# Designing a nanobody against glutathione S-transferase F8

The target is the C-terminal domain of chloroplastic glutathione S-transferase F8 from Arabidopsis thaliana.

Target sequence: CKKVKATTNVWLQVEGQQFDPNASKLAFERVFKGMFGMTTDPAAVQELEGKLQKVLDVYEARLAKSEFLAGDSFTLADLHHLPAIHYLLGTDSKVLFDSRPKVSEWIKKISARPAWAKVIDLQKQ

Starting nanobody, numbered sequentially along the chain: ELQLVESGGGLVQAGGSLTVSCAASGFTFRTEVGGWSRQAPGKERELVAYIDPSGVPNYEDTVKGRFTISRDNAKNTLYLQMNSLKPEDTAMYYCARVVKGVDYEAYWGQGTQVTVSG

Backbone model:
């Protein structure tokens, strides 16, 4: 319905404008630089973790009152977070997610869904 | 023997397009992290684009929207399509493949020169 669709669009914008710019750059610093023999910039990590913490504080408050970001149902607004989270959970930055109980519960729920497996399969194509 | 050979570099006018490619040989082909870096005169090498094992591309902010990385697994070749080229894109462009042994190790090619004039 229109309310769920509008709310989903709001949280897709939050993901694209607030979450992903910080989370993707953090994954670049902590995961991909090392793979190419380049050195992580500790100042960049500190700055990006600080910004990401603020975004996740908003998520923690939202998820205390809603099962998924856009409401009672899983949507693309949840799914779009998983690529960056997947990489970051393998790093010391995982504490940003693990220290927030509602965020942590949310990640477990959305990571277990078949839609995530489909995204991984489609990206291999 | 292990080889990475870049090609496709050259001189191009500002606003133009160029595609560089990187052919791998001597490898048993696998879906691994591949990437492109560049080094301009007097500057440190910087990572420009990379593609992860699942095929997801990533770009540095300065090239996002202008450059496209892709991989052809059948040809064992990595591509970088460069559009809307600027003089500051002038650099030696190197491709890499990342192999996991005890640690991650990047193997780099010899590079191909891209010169953007105007």
């Amino acid at each position: 319905c229109k309310k769920v669709k509008a709310t989903t669009n709001v949280w897709l914008q939050v993901e694209g404008q607030q979450f992903d710019p910080n989370a993707s750059k953090l994954a670049f610093e902590r995961v991909f630089k090392g793979m190419f023999g380049m050195t992580t910039d500790p100042a960049a990590v500190q700055e990006l973790e600080g910004k990401l913490q603020k975004v996740l504080d908003v998520y923690e408050a939202r998820l205390a009152k809603s099962e998924f970001l856009a409401g009672d149902s899983f949507t693309l607004a949840d799914l779009h977070h998983l690529p960056a989270i997947h990489y970051l959970l393998g790093t010391d930055s995982k504490v940003l997610f693990d220290s927030r109980p509602k965020v942590s519960e949310w990640i477990k729920k959305i990571s277990a869904r078949p839609a995530w497996a489909k995204v991984i399969d489609l990206q291999k194509q | 023997e292990l080889q990475l050979v870049e090609s496709g570099g050259g001189l191009v006018q500002a606003g133009g397009s160029l595609t560089v490619s990187c052919a791998a040989s001597g490898f048993t082909f696998r879906t691994e992290v591949g990437g492109w870096s560049r080094q301009a005169p007097g500057k440190e090498r910087e990572l420009v684009a990379y593609i992860d094992p699942s095929g997801v591309p990533n770009y540095e902010d300065t090239v996002k929207g202008r450059f496209t990385i892709s991989r052809d697994n059948a040809k064992n070749t990595l591509y970088l399509q460069m559009n809307s080229l600027k003089p500051e894109d002038t650099a030696m462009y190197y491709c890499a493949r990342v192999v996991k042994g005890v640690d991650y190790e990047a193997y780099w090619g010899q590079g191909t020169q891209v010169t953007v004039s105007g």

All structures and binding outcomes described here are computed predictions, and none has been measured.

## Round 1: G35L + A106L

The G35L + A106L variant's predicted grip on the target is looser than that of the starting design, which remains the template, the best design so far. In the template, Ala106 in the binder's CDR3 loop rests against target Phe36, and Gly35 in CDR1 grazes the same residue. The variant has no reliable modelled placement. Two leucines may crowd this spot, but neither can be blamed individually.

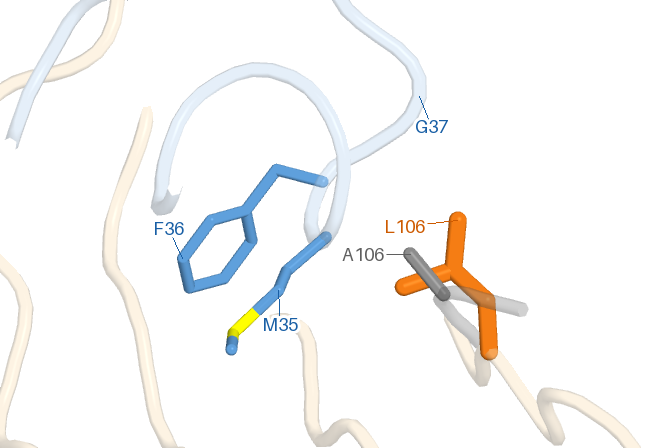
A106L is overlaid on the earlier pose near target Met35, Phe36 and Gly37, with the old side chain gray, the new one orange and target residues blue. These views use one predicted model apiece and draw its polar contacts as dashes; the text follows the consensus of the predictions, so the two can differ.

## Round 2: Y50R + P53G + S54L + Y104V

When Y50R + P53G + S54L + Y104V is applied, contact with the target is expected to weaken. Binder Tyr50 in CDR2 originally lies against target Phe28, Phe32 and Phe36, and binder Tyr104 against target Met35, while binder Pro53 and Ser54 make only glancing contacts. The variant's position is uncertain. A charged arginine plausibly suits the aromatic cluster poorly, although the other replacements may contribute.

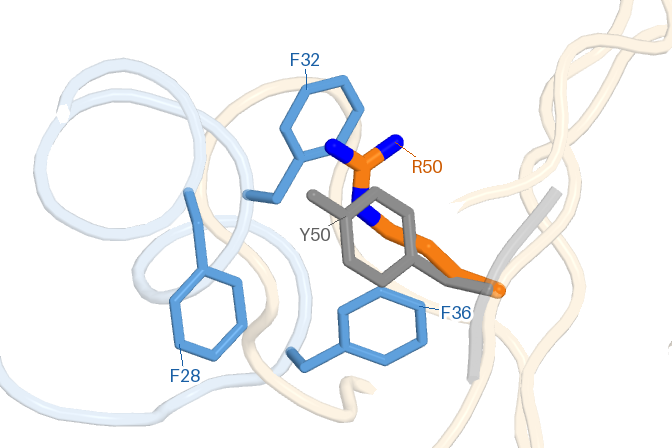
Y50R is overlaid on the earlier pose beside target Phe28, Phe32 and Phe36.

## Round 3: N58D + Y104R

Introducing N58D + Y104R into the binder lowers its predicted affinity, and no dependable pose emerges. Binder Asn58 has no lasting contact to lose, so suspicion falls on Tyr104. Its ring offers target Met35 a broad surface that a flexible, charged arginine probably cannot match.

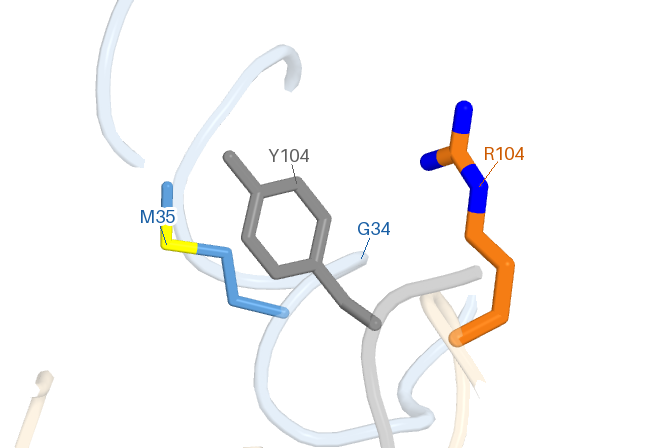
Y104R is overlaid on the earlier pose beside target Gly34 and Met35.

## Round 4: V33L + D52F

The V33L + D52F variant's modelled grip is tighter than before, and it becomes the template. Binder Val33 touches target Met35 and Phe36, whereas the longer Leu33 reaches target Phe32 and Phe36. At binder position 52, the aspartate's hydrogen bond to target Tyr87 gives way to phenylalanine packing against target Phe32. Covering these rings with nonpolar side chains appears to outweigh the lost bond, though the credit belongs to the pair.

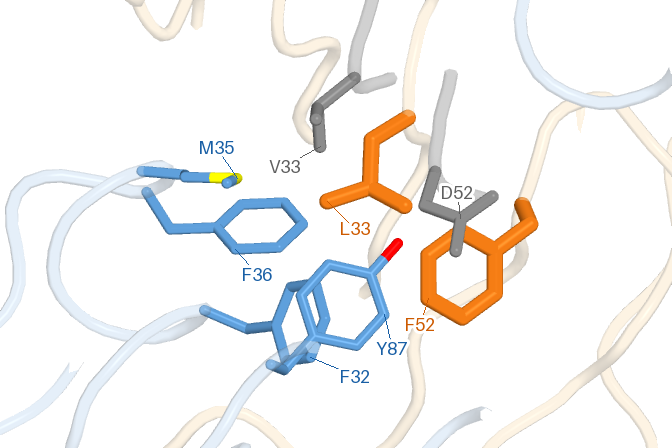
V33L + D52F is shown with target Phe32, Met35, Phe36 and Tyr87.

## Round 5: G34E + A96G + V98T + A106D

With G34E + A96G + V98T + A106D applied, binding is predicted to weaken. In the template, binder Ala96, Val98 and Ala106 gather around target Phe36, with binder Gly34 at the fringe. The variant cannot be placed with confidence. It removes nonpolar surface and adds acidic groups, which would probably be costly to strip of water beside a phenyl ring.

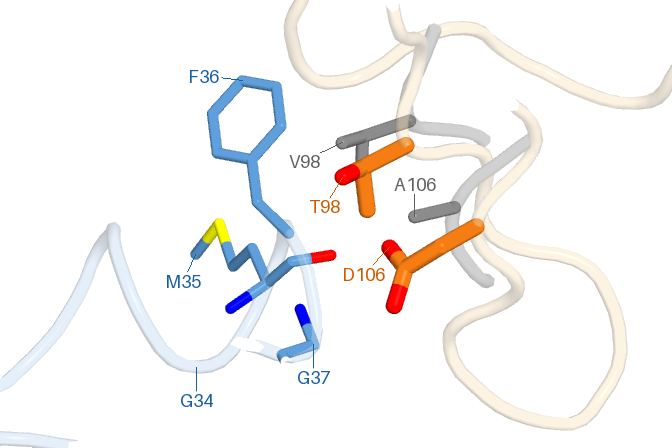
V98T + A106D is overlaid on the earlier pose near target Gly34, Met35, Phe36 and Gly37.

## Round 6: V56F + Y104R

Introducing V56F + Y104R lowers the binder's computed affinity and leaves its placement unresolved. Binder Val56 makes no stable contact in the template, while Tyr104 leans on target Met35. As in round 3, losing the tyrosine is a reasonable explanation, but it is not tested alone.

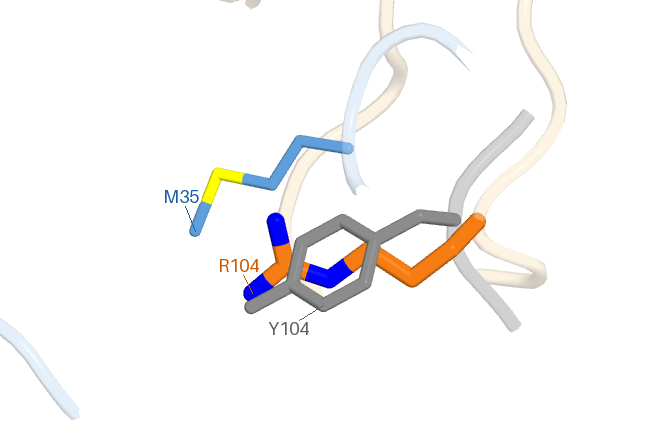
Y104R is shown beside target Met35.

## Round 7: G35T + V98I

The G35T + V98I variant's predicted hold is far looser than the template's. Binder Val98 originally contacts target Met35 and Phe36, and binder Gly35 only brushes the latter. No trustworthy pose shows what takes their place. Both variants that give position 35 a side chain lose ground, suggesting that there may be room only for glycine.

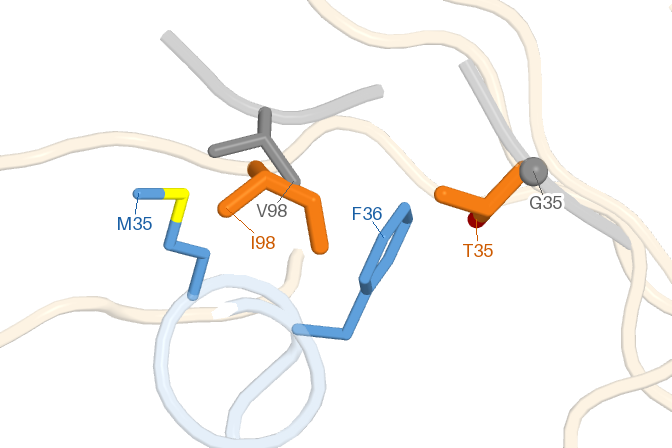
G35T + V98I is overlaid on the earlier pose beside target Met35 and Phe36.

## Round 8: T31V + V56F + V98I + G101R

When T31V + V56F + V98I + G101R is applied, binding is expected to strengthen greatly, and all four replacements enter the template. Binder Phe56 lies along a target helix at Pro21, Ser24 and Lys25, where valine had no steady contact. Binder Ile98 keeps target Met35 and Phe36 and adds Phe32. Binder positions 31 and 101 make no consistent contact before or after.

The pose also shifts. Binder Glu32 now touches target Phe32 and Tyr87, forming a hydrogen bond to the latter. Binder Tyr50 leaves target Phe32 and Phe36, and binder Asp61 loses its salt bridge to target Lys25. Broader nonpolar packing may explain the gain, although no single replacement is isolated. V56F and V98I both appear in earlier losing variants, so a poor combination need not condemn each member.

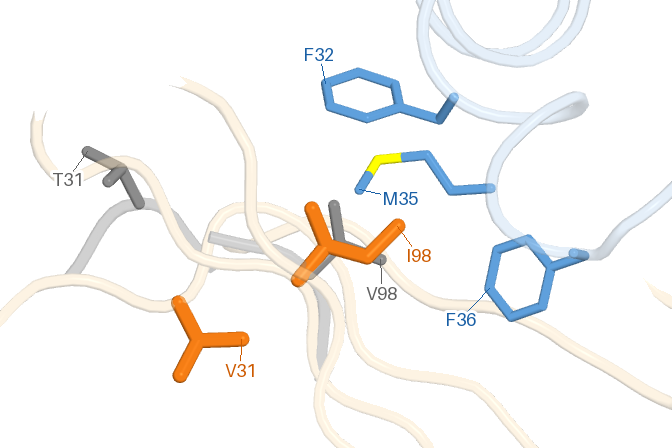
T31V + V98I is shown with target Phe32, Met35 and Phe36, the old binder overlaid on the new pose.

## Round 9: N58D + A106L

Introducing N58D + A106L raises the binder's predicted affinity, and both are carried forward. In the shifted pose, binder Ala106 contacts target Met35, while Leu106 spans target Met35 and Phe36. Binder residue 58 only skims target Lys25 in either form. The contacts point toward leucine's longer reach, though aspartate's attraction to the lysine may help. The different result for A106L in round 1 could reflect its partner G35L or the earlier pose.

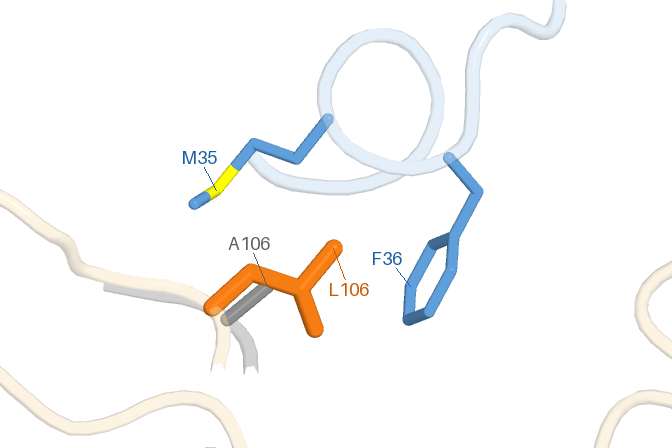
A106L is shown beside target Met35 and Phe36.

## Round 10: Y104R + E105R

The Y104R + E105R variant's computed grip is much looser than before, with no credible pose. Binder Tyr104 by now covers target Val31, Phe32 and Met35, while binder Glu105 scarcely reaches that methionine. Adjacent arginines would put positive charge against a nonpolar surface, probably a poor exchange for the ring.

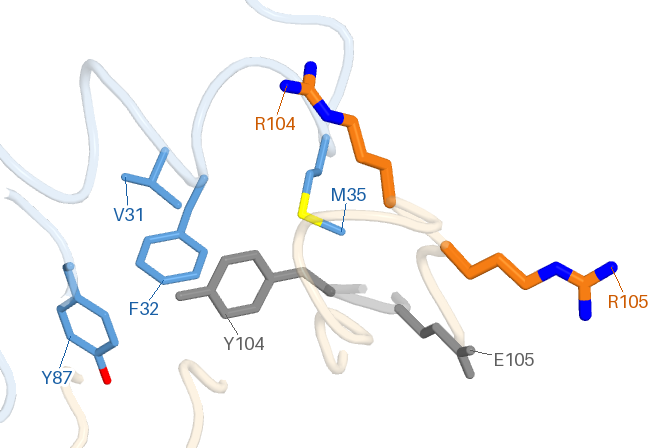
Y104R + E105R is overlaid on the earlier pose near target Val31, Phe32, Met35 and Tyr87.

## Round 11: F29Y + R30N + F52T + Y104R

When F29Y + R30N + F52T + Y104R is applied, contact is predicted to weaken sharply. In the template, binder Phe29 meets target Lys124 and Gln125, binder Arg30 meets target Gln123, and binder Phe52 nestles among target Ser24, Phe28, Phe32 and Tyr87. The variant finds no convincing placement. Removing the binder's rings at both 52 and 104 likely takes away much of the central packing.

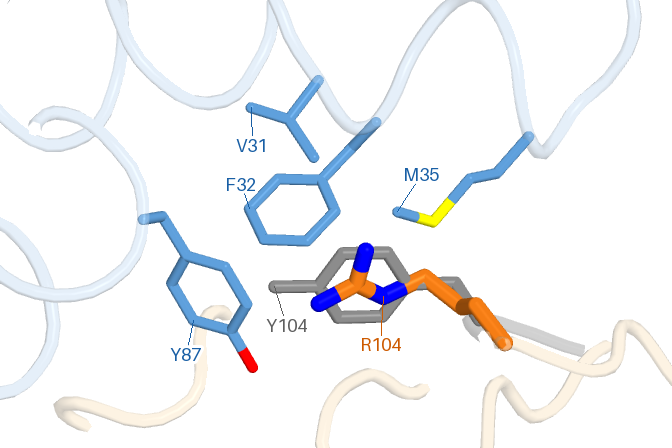
Y104R is shown with target Val31, Phe32, Met35 and Tyr87.

## Round 12: R30W + E32S + A96M + Y104L

Introducing R30W + E32S + A96M + Y104L greatly lowers modelled affinity. Binder Ser32 keeps the hydrogen bond to target Tyr87 but lacks glutamate's bond to target Gln123. Binder Leu104 loses target Val31, and binder Phe52 loses target Tyr87. The shorter reach at 32 and 104 may matter. However, binder Trp30 gains target Tyr87, binder Ser32 gains target Phe32, and binder Met96 retains target Phe36, so the contacts do not fully explain so large a drop.

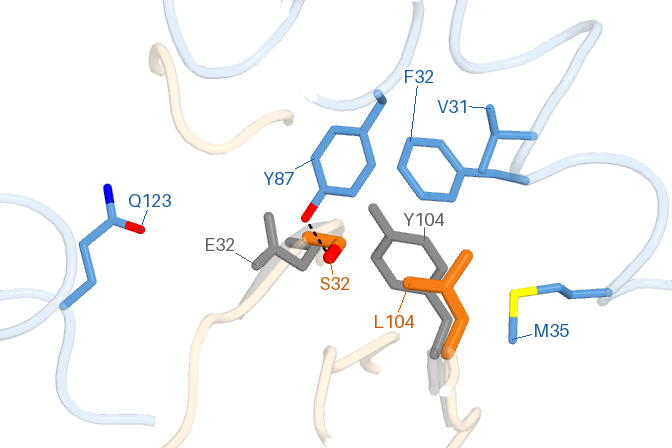
E32S + Y104L is shown with target Val31, Phe32, Met35, Tyr87 and Gln123.

## Round 13: F29G + E32K + S54M + D58Y

The F29G + E32K + S54M + D58Y variant's expected grip is far looser, and its pose is unsettled. Glycine removes the binder ring that meets target Lys124 and Gln125. Lysine cannot accept hydrogen bonds as binder Glu32 can from target Tyr87 and Gln123, and methionine lacks the hydroxyl of binder Ser54, which hydrogen bonds to target Asp20. Any of these losses could contribute, whereas binder Asp58 has little contact to lose.

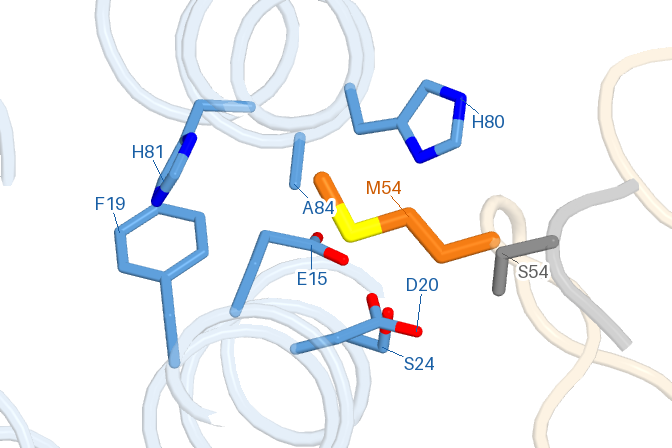
S54M is overlaid on the earlier pose among target residues including Glu15, Asp20, Ser24 and His80.

## Round 14: S54R + I98L

With S54R + I98L applied, binding is predicted to weaken greatly. Binder Arg54 trades serine's hydrogen bond for salt bridges to target Glu15 and Asp20, plus packing and a backbone hydrogen bond at target His80. Meanwhile binder Leu98 loses target Phe36, binder Phe56 loses target Ser24 and Lys25, and binder Glu32 loses its bond to target Gln123. Arginine's bulk or leucine's different branching may disturb the wider fit, and the new salt bridges apparently do not compensate.

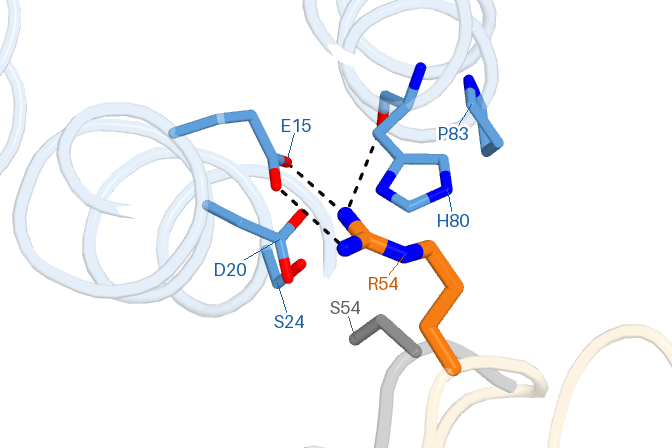
S54R is shown with target Glu15, Asp20, Ser24, His80 and Pro83.

## Round 15: F29V + I98F

Introducing F29V + I98F lowers predicted affinity steeply and yields no reliable pose. Binder Ile98 fits against target Phe32, Met35 and Phe36, where a rigid ring may be too large. Valine at binder position 29 may also fall short of target Lys124 and Gln125. The two effects cannot be separated.

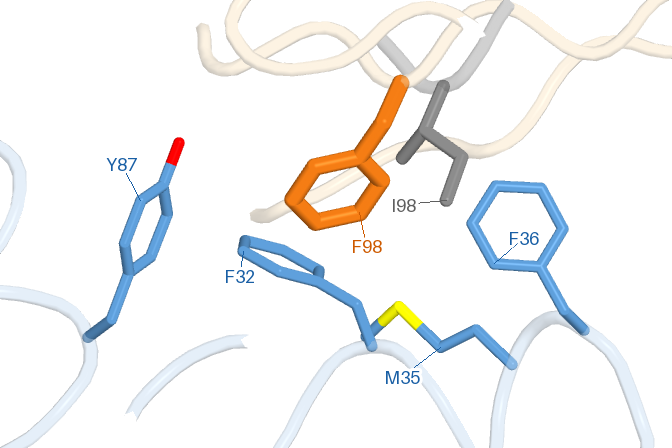
I98F is shown with target Phe32, Met35, Phe36 and Tyr87.

## T31V + V33L + D52F + V56F + N58D + V98I + G101R + A106L

The best design overall is the round 9 template, which combines the replacements of rounds 4, 8 and 9 and is predicted to bind far better than the start.

Final sequence: ELQLVESGGGLVQAGGSLTVSCAASGFTFRVELGGWSRQAPGKERELVAYIFPSGFPDYEDTVKGRFTISRDNAKNTLYLQMNSLKPEDTAMYYCARIVKRVDYELYWGQGTQVTVSG

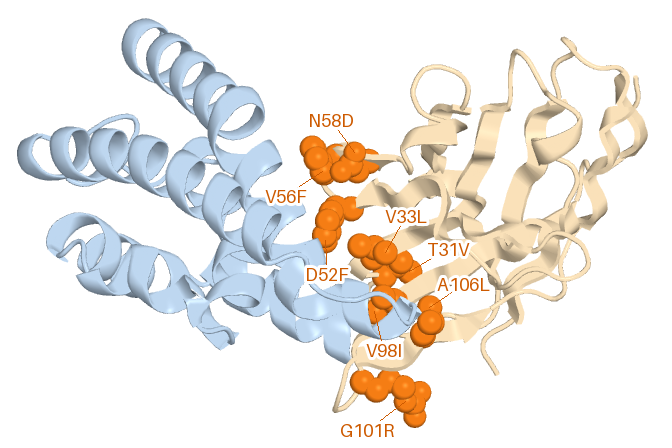
The whole final complex shows the target in pale blue and the binder in pale orange, with side chains that differ from the start as orange spheres.

## What this target wants from a binder

The predictions favor close nonpolar coverage of target Phe28, Val31, Phe32, Met35 and Phe36. In the confidently modelled final interface, the binder supplies this through aliphatic Leu33, Ile98 and Leu106, small Ala96, and aromatic Tyr50, Phe52 and Tyr104, supported by framework Leu47 and Trp108.

Around this core, they favor rings at binder position 56, against the helix bearing target Pro21, and at binder position 29, against the target's C-terminal end. Polar side chains suit places with specific partners: binder Glu32 with target Tyr87 and Gln123, and binder Ser54 with target Asp20.

The predictions disfavor charge at binder positions 50, 104 and 106, a side chain at 35, bulk at 54, and loss of the rings at 29 and 104. At binder position 98, variants carrying threonine, leucine or phenylalanine all fare worse. Because every round combines replacements, each of these preferences remains an inference.